Target, a bacterial peptide-methionine (R)-S-oxide reductase: MKKIASLFLFVLIISCAGNAQESKKKDKKTYKVEKTNAEWKKLLSPQEYYVLREAGTERPFTSPLNKNYKEGTFVCAACKTPLYKSEHKFDSGTGWPSFDRAIKGNVELDVDYKIGYARTELKCNTCGGHLGHSFDDGPAKTTGKRHCINGVALNFIPKE

Starting design, an 85-residue minibinder: MSEAYREAREAGRYTLHSIEAVIMYLMDKGDYTSPEAKELVRLRKRMRRALRRVRDDDPDTVERLARKAAELQARFDEVANRIPD

Backbone model:
Amino acid sequence: MKKIASLFLFVLIISCAGNAQESKKKDKKTYKVEKTNAEWKKLLSPQEYYVLREAGTERPFTSPLNKNYKEGTFVCAACKTPLYKSEHKFDSGTGWPSFDRAIKGNVELDVDYKIGYARTELKCNTCGGHLGHSFDDGPAKTTGKRHCINGVALNFIPKE
Amino acid sequence: MSEAYREAREAGRYTLHSIEAVIMYLMDKGDYTSPEAKELVRLRKRMRRALRRVRDDDPDTVERLARKAAELQARFDEVANRIPD
Repeated sequence: MKKIASLFLFVLIISCAGNAQESKKKDKKTYKVEKTNAEWKKLLSPQEYYVLREAGTERPFTSPLNKNYKEGTFVCAACKTPLYKSEHKFDSGTGWPSFDRAIKGNVELDVDYKIGYARTELKCNTCGGHLGHSFDDGPAKTTGKRHCINGVALNFIPKE
Repeated sequence: MSEAYREAREAGRYTLHSIEAVIMYLMDKGDYTSPEAKELVRLRKRMRRALRRVRDDDPDTVERLARKAAELQARFDEVANRIPD
């Protein structure tokens, strides 16, 4: 049997930049602070990671921040961005820290469907960490809004 | 509107918000069927009914709402304390 000699064909190699790994579209939102899941797990406690990165909900009535009405600022536990002022905190009766508004520009509103219908999700605008949800049953005398925030997502910085 | 009426409604709405928040927490965890979830749904129904029936011009309904709010708050506290982590 005759062996056929291999013919070298010069094919114009068109660079397919973006390959299969680049075909995946990123979410339209990017954040000032972006870290991998592995990096976040090193920086955050298991409960902080569960809430901030996995959109978990802490058990109600467990946070020491529920009844904290001292003057100061509530900051993101992950990236330390100021999120809520003490003067906007109120007692909602829900067992989570509650505020009638966020510090302007620092909390992003989004939508989730985790429990089978739309809820207004609240996220840190700097790192994208899940904070909690907004409801329309807040104090009518101010905004009518209740920002219901997982206490584990917050650190409190007292006023000097 | 009388001060007693405003106070009774505020207390009732506070308790209703507490009950509804914990129901939503349990739903978020996938729990629709536990004894605690079922009890909270029943407490929500009772609190809503008392709030629907109150009239400013009927002092007996105002007093009943105030008593119901206190009763249901106490029962809610007991149930919420039993919810596991």

The site lay mostly on target loops, comprising A55–T62, D91–W96 and K114–Y117, with R119 and F135 contributed by strands. Helix 1 of the binder ran across it, from Y14 beside target D91 to D28, which formed salt bridges with target K114 and R119. In helix 3, binder F76 rested against target F61, while binder A80 and the tail residues I83 and D85 engaged target R59.

All structures and outcomes described here were computed, and none was measured. Each trial made one substitution in the best binder design so far, termed the reference, and was compared with it.

Trial 1 tested H17N in helix 1, where the histidine only grazed target S92, T94 and D137. No effect on affinity was expected, and the starting design remained the reference. The asparagine formed a hydrogen bond to the backbone of target S92, which apparently added little at this lightly engaged position.

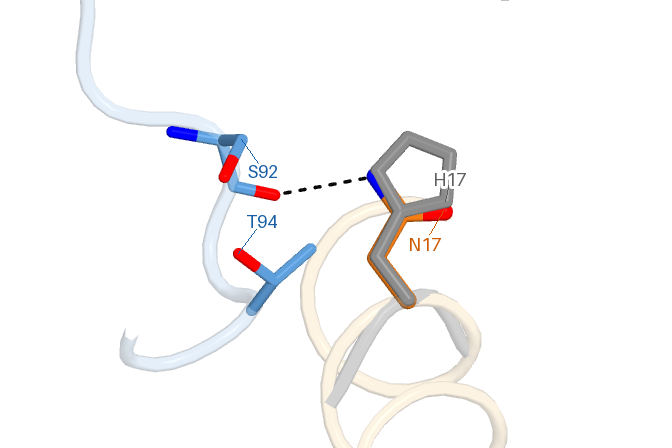
H17N near target S92 and T94, with the old binder laid onto the new pose; in close-ups the old side chain is gray, the new one orange and target residues blue. Throughout, dashed lines are the polar contacts of just the one model drawn; the description keeps to bonds found in a majority of the models.

Trial 2 tested S18N, replacing a helix 1 serine that was hydrogen-bonded to the backbone of target G93. Predicted binding with S18N worsened greatly, and serine was retained. The variant could not be placed on the target with confidence. A short hydroxyl side chain lets a helix lie close to a loop backbone, and the larger amide probably did not fit that spacing.

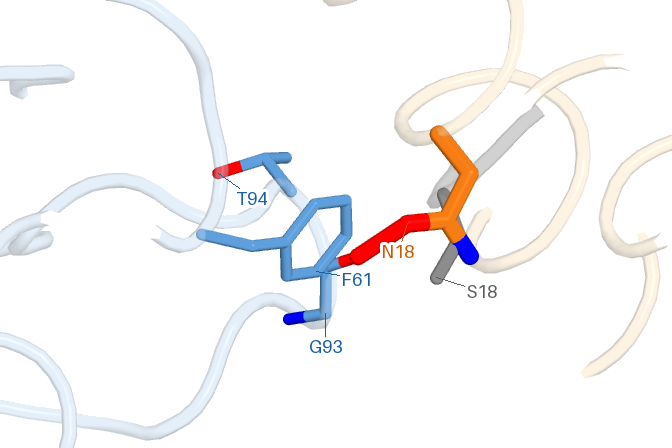
S18N with target F61, G93 and T94.

Trial 3 introduced A80E in helix 3, where the alanine engaged target R59 only through a backbone hydrogen bond. As a result of A80E, a large gain in affinity was predicted, and this variant became the reference. The glutamate kept the backbone bond, formed a salt bridge with target R59 and lay against target F61. Either the complementary charge or the packing of a longer side chain could have accounted for the gain.

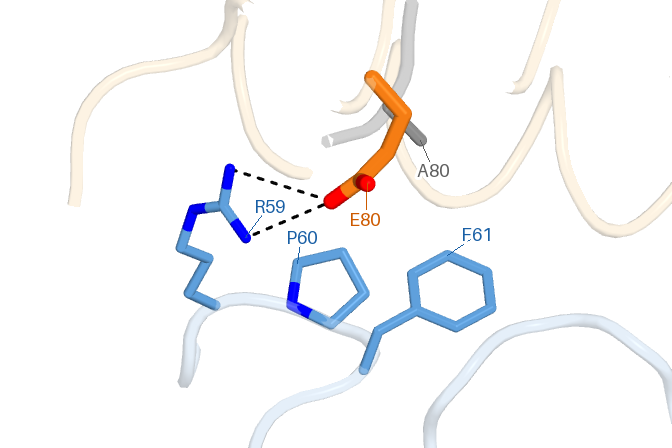
A80E with target R59, P60 and F61.

Trial 4 repeated H17N in the A80E background, where the histidine was hydrogen-bonded to the backbone of target S92. The variant was modelled to be about as good a binder as the reference, and was not carried forward. Asparagine made the same bond, suggesting that either polar side chain could serve. A salt bridge from binder D28 to target K114 and a hydrogen bond from binder K29 to target Y50 disappeared without evident cost.

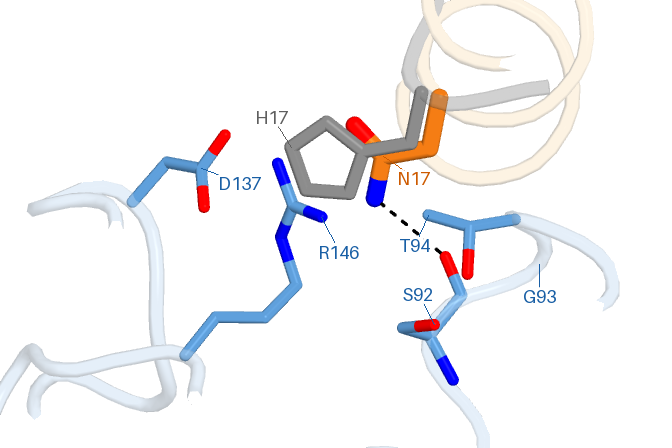
H17N with target S92, G93, T94, D137 and R146.

Trial 5 tested A21M in helix 1, where the alanine methyl group sat against target T94 and W96. The predicted effect on affinity was strongly detrimental, so alanine was kept. No reliable binding geometry emerged. The methyl group probably filled the available space, leaving methionine no room unless the helix moved away.

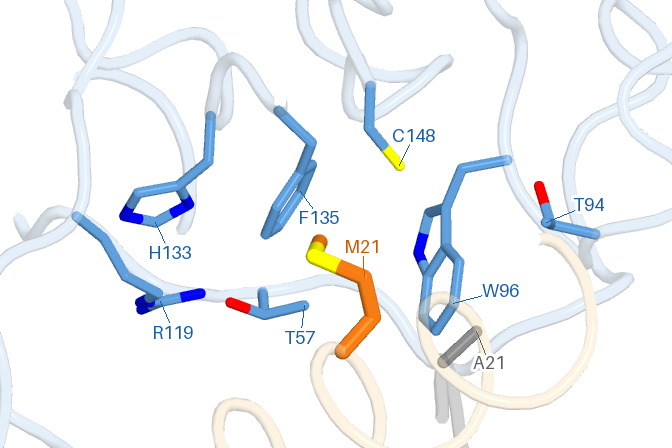
A21M with surrounding target residues, including T94, W96, H133 and F135.

Trial 6 introduced Y14S, at a helix 1 tyrosine that was hydrogen-bonded to target D91 and lay against target D91 and G93. Computed binding with Y14S worsened sharply, and the reference was unchanged. Serine only brushed target G93, and the bond from binder K29 to target Y50 was also lost. Although serine retained a hydroxyl group, it seemed too short to reach the aspartate or replace the packing of the ring.

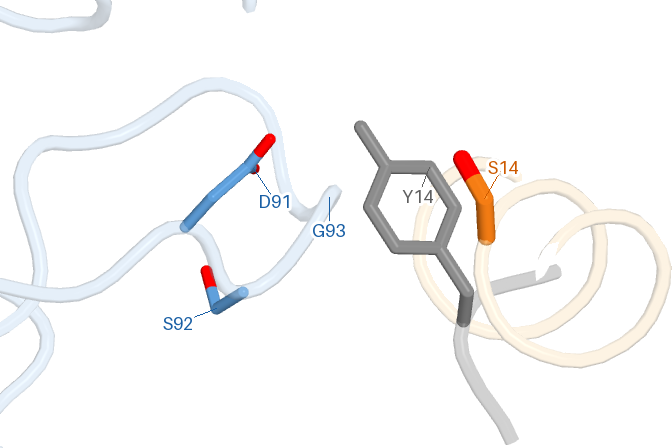
Y14S with target D91, S92 and G93.

Trial 7 tested E80L, replacing the glutamate that touched target F61 and held target R59 by a salt bridge and a backbone hydrogen bond. As a result of E80L, predicted affinity was neither gained nor lost, and glutamate stayed. Leucine gave up the salt bridge but kept the backbone bond and the contact with target F61. Negative charge therefore appeared dispensable here: either packing explained much of the advantage over alanine, or better hydrophobic contact offset the lost ion pair.

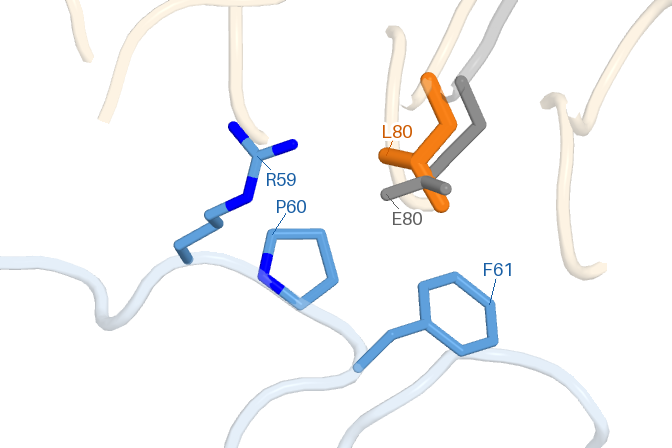
E80L with target R59, P60 and F61.

Trial 8 tested Y14I, at the tyrosine that bonded to target D91 and covered target G93. The variant was predicted to be a worse binder than the reference and was set aside. Isoleucine made only glancing contact with target G93 and none with target D91. Hydrophobicity alone seemed insufficient on this polar loop, as the branched side chain had neither the reach nor the hydroxyl of tyrosine.

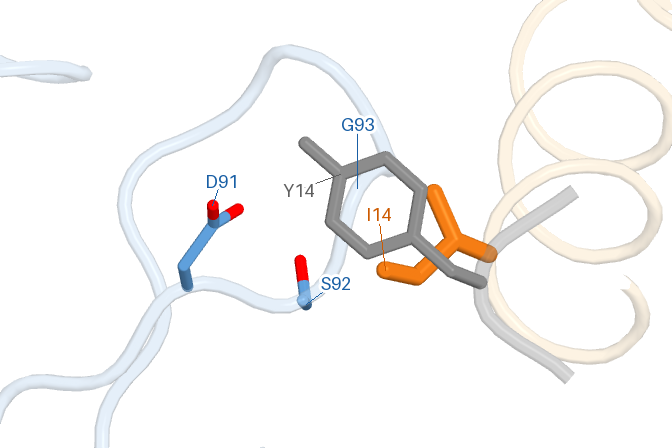
Y14I with target D91, S92 and G93.

Trial 9 introduced D28H near the end of helix 1. The aspartate lay against target T57 and K114, with a hydrogen bond to the former and a salt bridge to the latter. The computed effect on affinity was detrimental, and aspartate was retained. Histidine preserved the hydrogen bond and packing, but the salt bridge was lost, as was the bond from binder K29 to target Y50. Removing a negative charge near target K114 and R119 was a plausible cause. However, the same contacts had vanished without penalty in trial 4, so their loss did not fully explain the result.

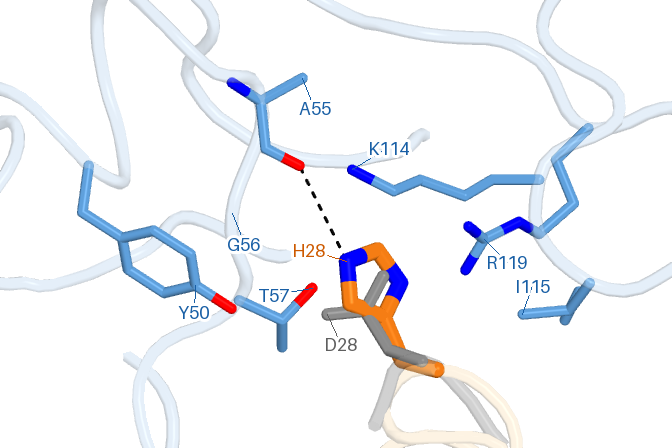
D28H with nearby target residues, including Y50, T57, K114 and R119.

Trial 10 tested M24G, at a helix 1 methionine that rested on the ring of target F135. Modelled binding with M24G worsened markedly, and methionine was kept. The placement of the variant was too uncertain for contacts to be assigned. Glycine removes the hydrophobic side chain and also tends to destabilize helices, and either effect could have contributed.

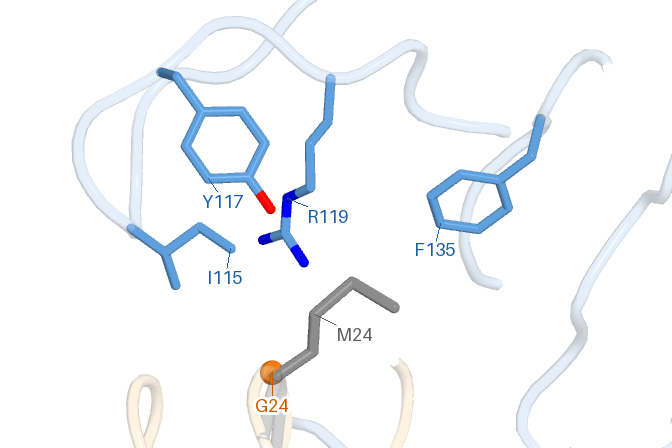
M24G with target I115, Y117, R119 and F135, the variant laid onto the pose of the earlier design.

Trial 11 introduced Y25W in helix 1, where the tyrosine lay among target T57, E58, R59, P60 and W96. As a result of Y25W, predicted affinity was gained, and Y25W+A80E became the reference. Tryptophan kept these contacts except that with target E58. Elsewhere, a hydrogen bond appeared between the backbones of binder S18 and target G93, while that from binder K29 to target Y50 was lost. The broader indole may have covered target P60 and W96 more fully and settled the helix against the site.

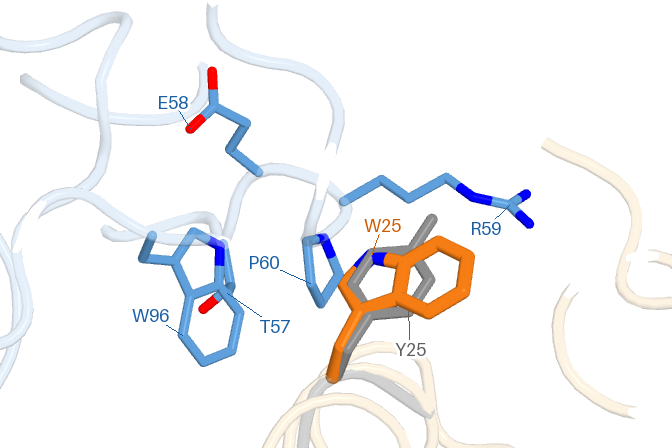
Y25W with target T57, E58, R59, P60 and W96.

Trial 12 repeated Y14S on this reference, in which the tyrosine still bonded to target D91 and touched target G93. The variant was predicted to be a far worse binder than the reference and was not retained. Serine made no stable contact with the target. The new backbone bond at binder S18 was lost, along with the packing of binder A21 on target T94. Binder W25 gained a hydrogen bond to the backbone of target T57, and binder E20 no longer lay near the like-charged target D137, but neither change appeared to compensate.

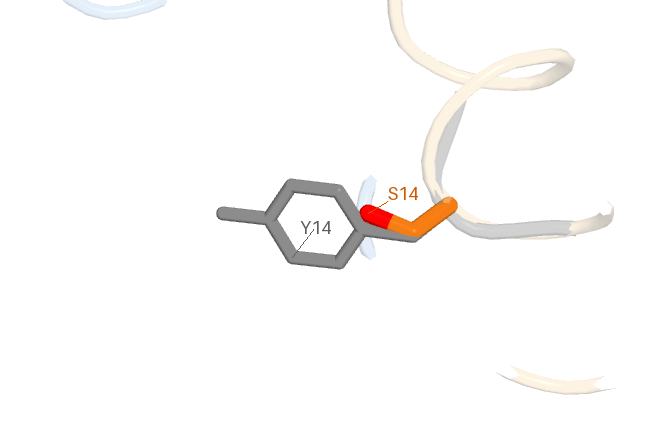
Y14S, with the old binder laid onto the new pose and no target residue drawn.

Trial 13 tested Y14W, exchanging the same tyrosine beside target D91 and G93 for a larger aromatic residue. The expected effect on affinity was strongly detrimental, and tyrosine remained. Tryptophan lay against target G93 but did not engage target D91. As in trial 12, binder W25 gained a bond to the backbone of target T57 and binder S18 lost its backbone bond. Together, the position 14 variants suggested that the loop favored a hydroxyl held out at the length of a tyrosine ring.

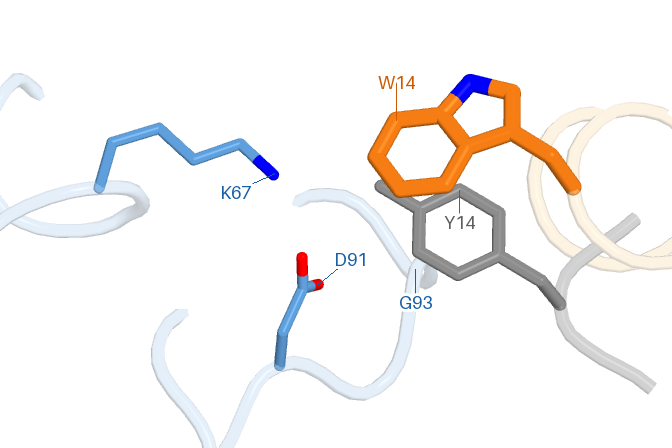
Y14W with target K67, D91 and G93.

Trial 14 introduced S18I, where both the side chain and the backbone of the serine were hydrogen-bonded to the backbone of target G93. Predicted binding with S18I worsened greatly, and the reference stood. Isoleucine made neither bond and touched target F61 instead. Binder Y14 lost its hold on target D91, and binder R13 its bond to the backbone of target D137, while binder A21 and W25 gained contacts with target P60 and T57, respectively. Added bulk probably displaced the helix, consistent with the result for S18N.

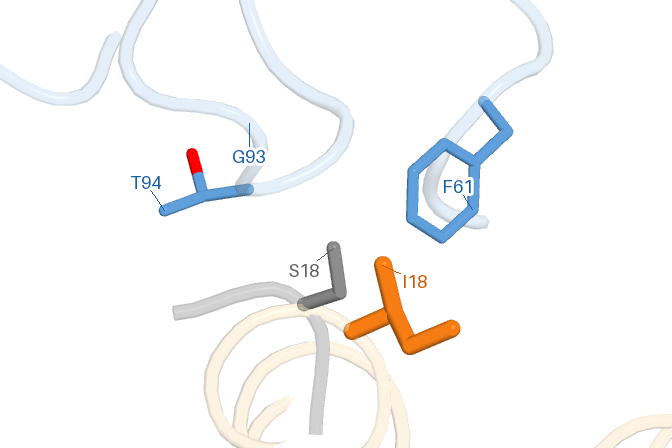
S18I with target F61, G93 and T94.

Trial 15 tested E80Y. In this reference, the glutamate held target R59 through its backbone and a salt bridge. As a result of E80Y, a gain in affinity was computed, and the substitution was carried forward. Tyrosine kept the backbone bond, lay against target R59 and F61, and formed hydrogen bonds to target R59 and the backbone of target P60. Bonds from binder R13 and H17 to target D137 were lost. As with leucine, the salt bridge seemed replaceable, and a ring that combined packing with hydrogen bonding probably suited this loop better.

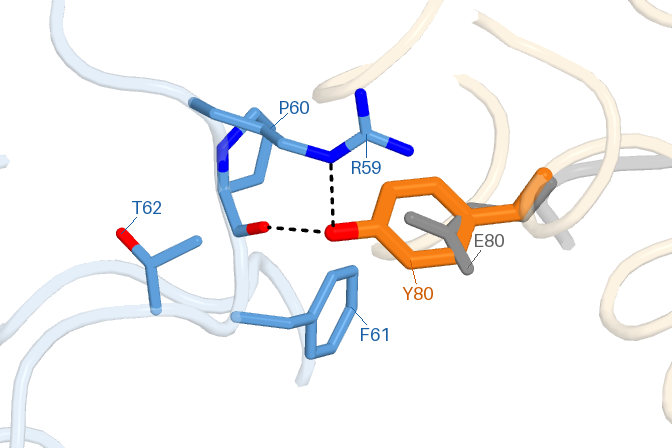
E80Y with target R59, P60, F61 and T62.

The best design of the series differed from the start by Y25W+A80Y. It was predicted to bind far better than the starting design, and its interface was modelled with confidence.

Final sequence: MSEAYREAREAGRYTLHSIEAVIMWLMDKGDYTSPEAKELVRLRKRMRRALRRVRDDDPDTVERLARKAAELQARFDEVYNRIPD

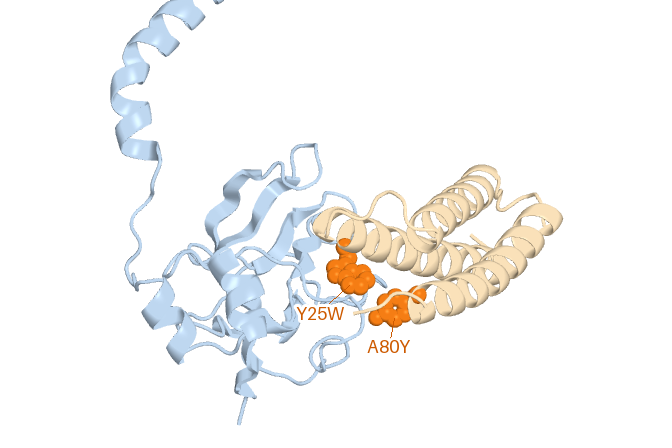
The final complex, with the target pale blue, the binder pale orange and the side chains that differ from the start shown as orange spheres.

Overall, the predictions favored a binder whose helix 1 lay close against the target loops. This called for tyrosine at binder position 14 to reach target D91, and small side chains at 18 and 21: serine against target G93, and alanine against target T94 and W96. Further along, they favored methionine at 24 on target F135, a large aromatic at 25, with tryptophan ahead of tyrosine, and aspartate at 28 near target K114 and R119. In helix 3, position 80 benefited from a side chain long enough to engage the target R59–F61 loop, with tyrosine the best of those tried and no charge required. Position 17 accepted histidine or asparagine, and the contacts of binder F76 and the tail went untested. The changes to avoid, according to the predictions, were replacing Y14, enlarging S18 or A21, reducing M24 to glycine and exchanging D28 for histidine.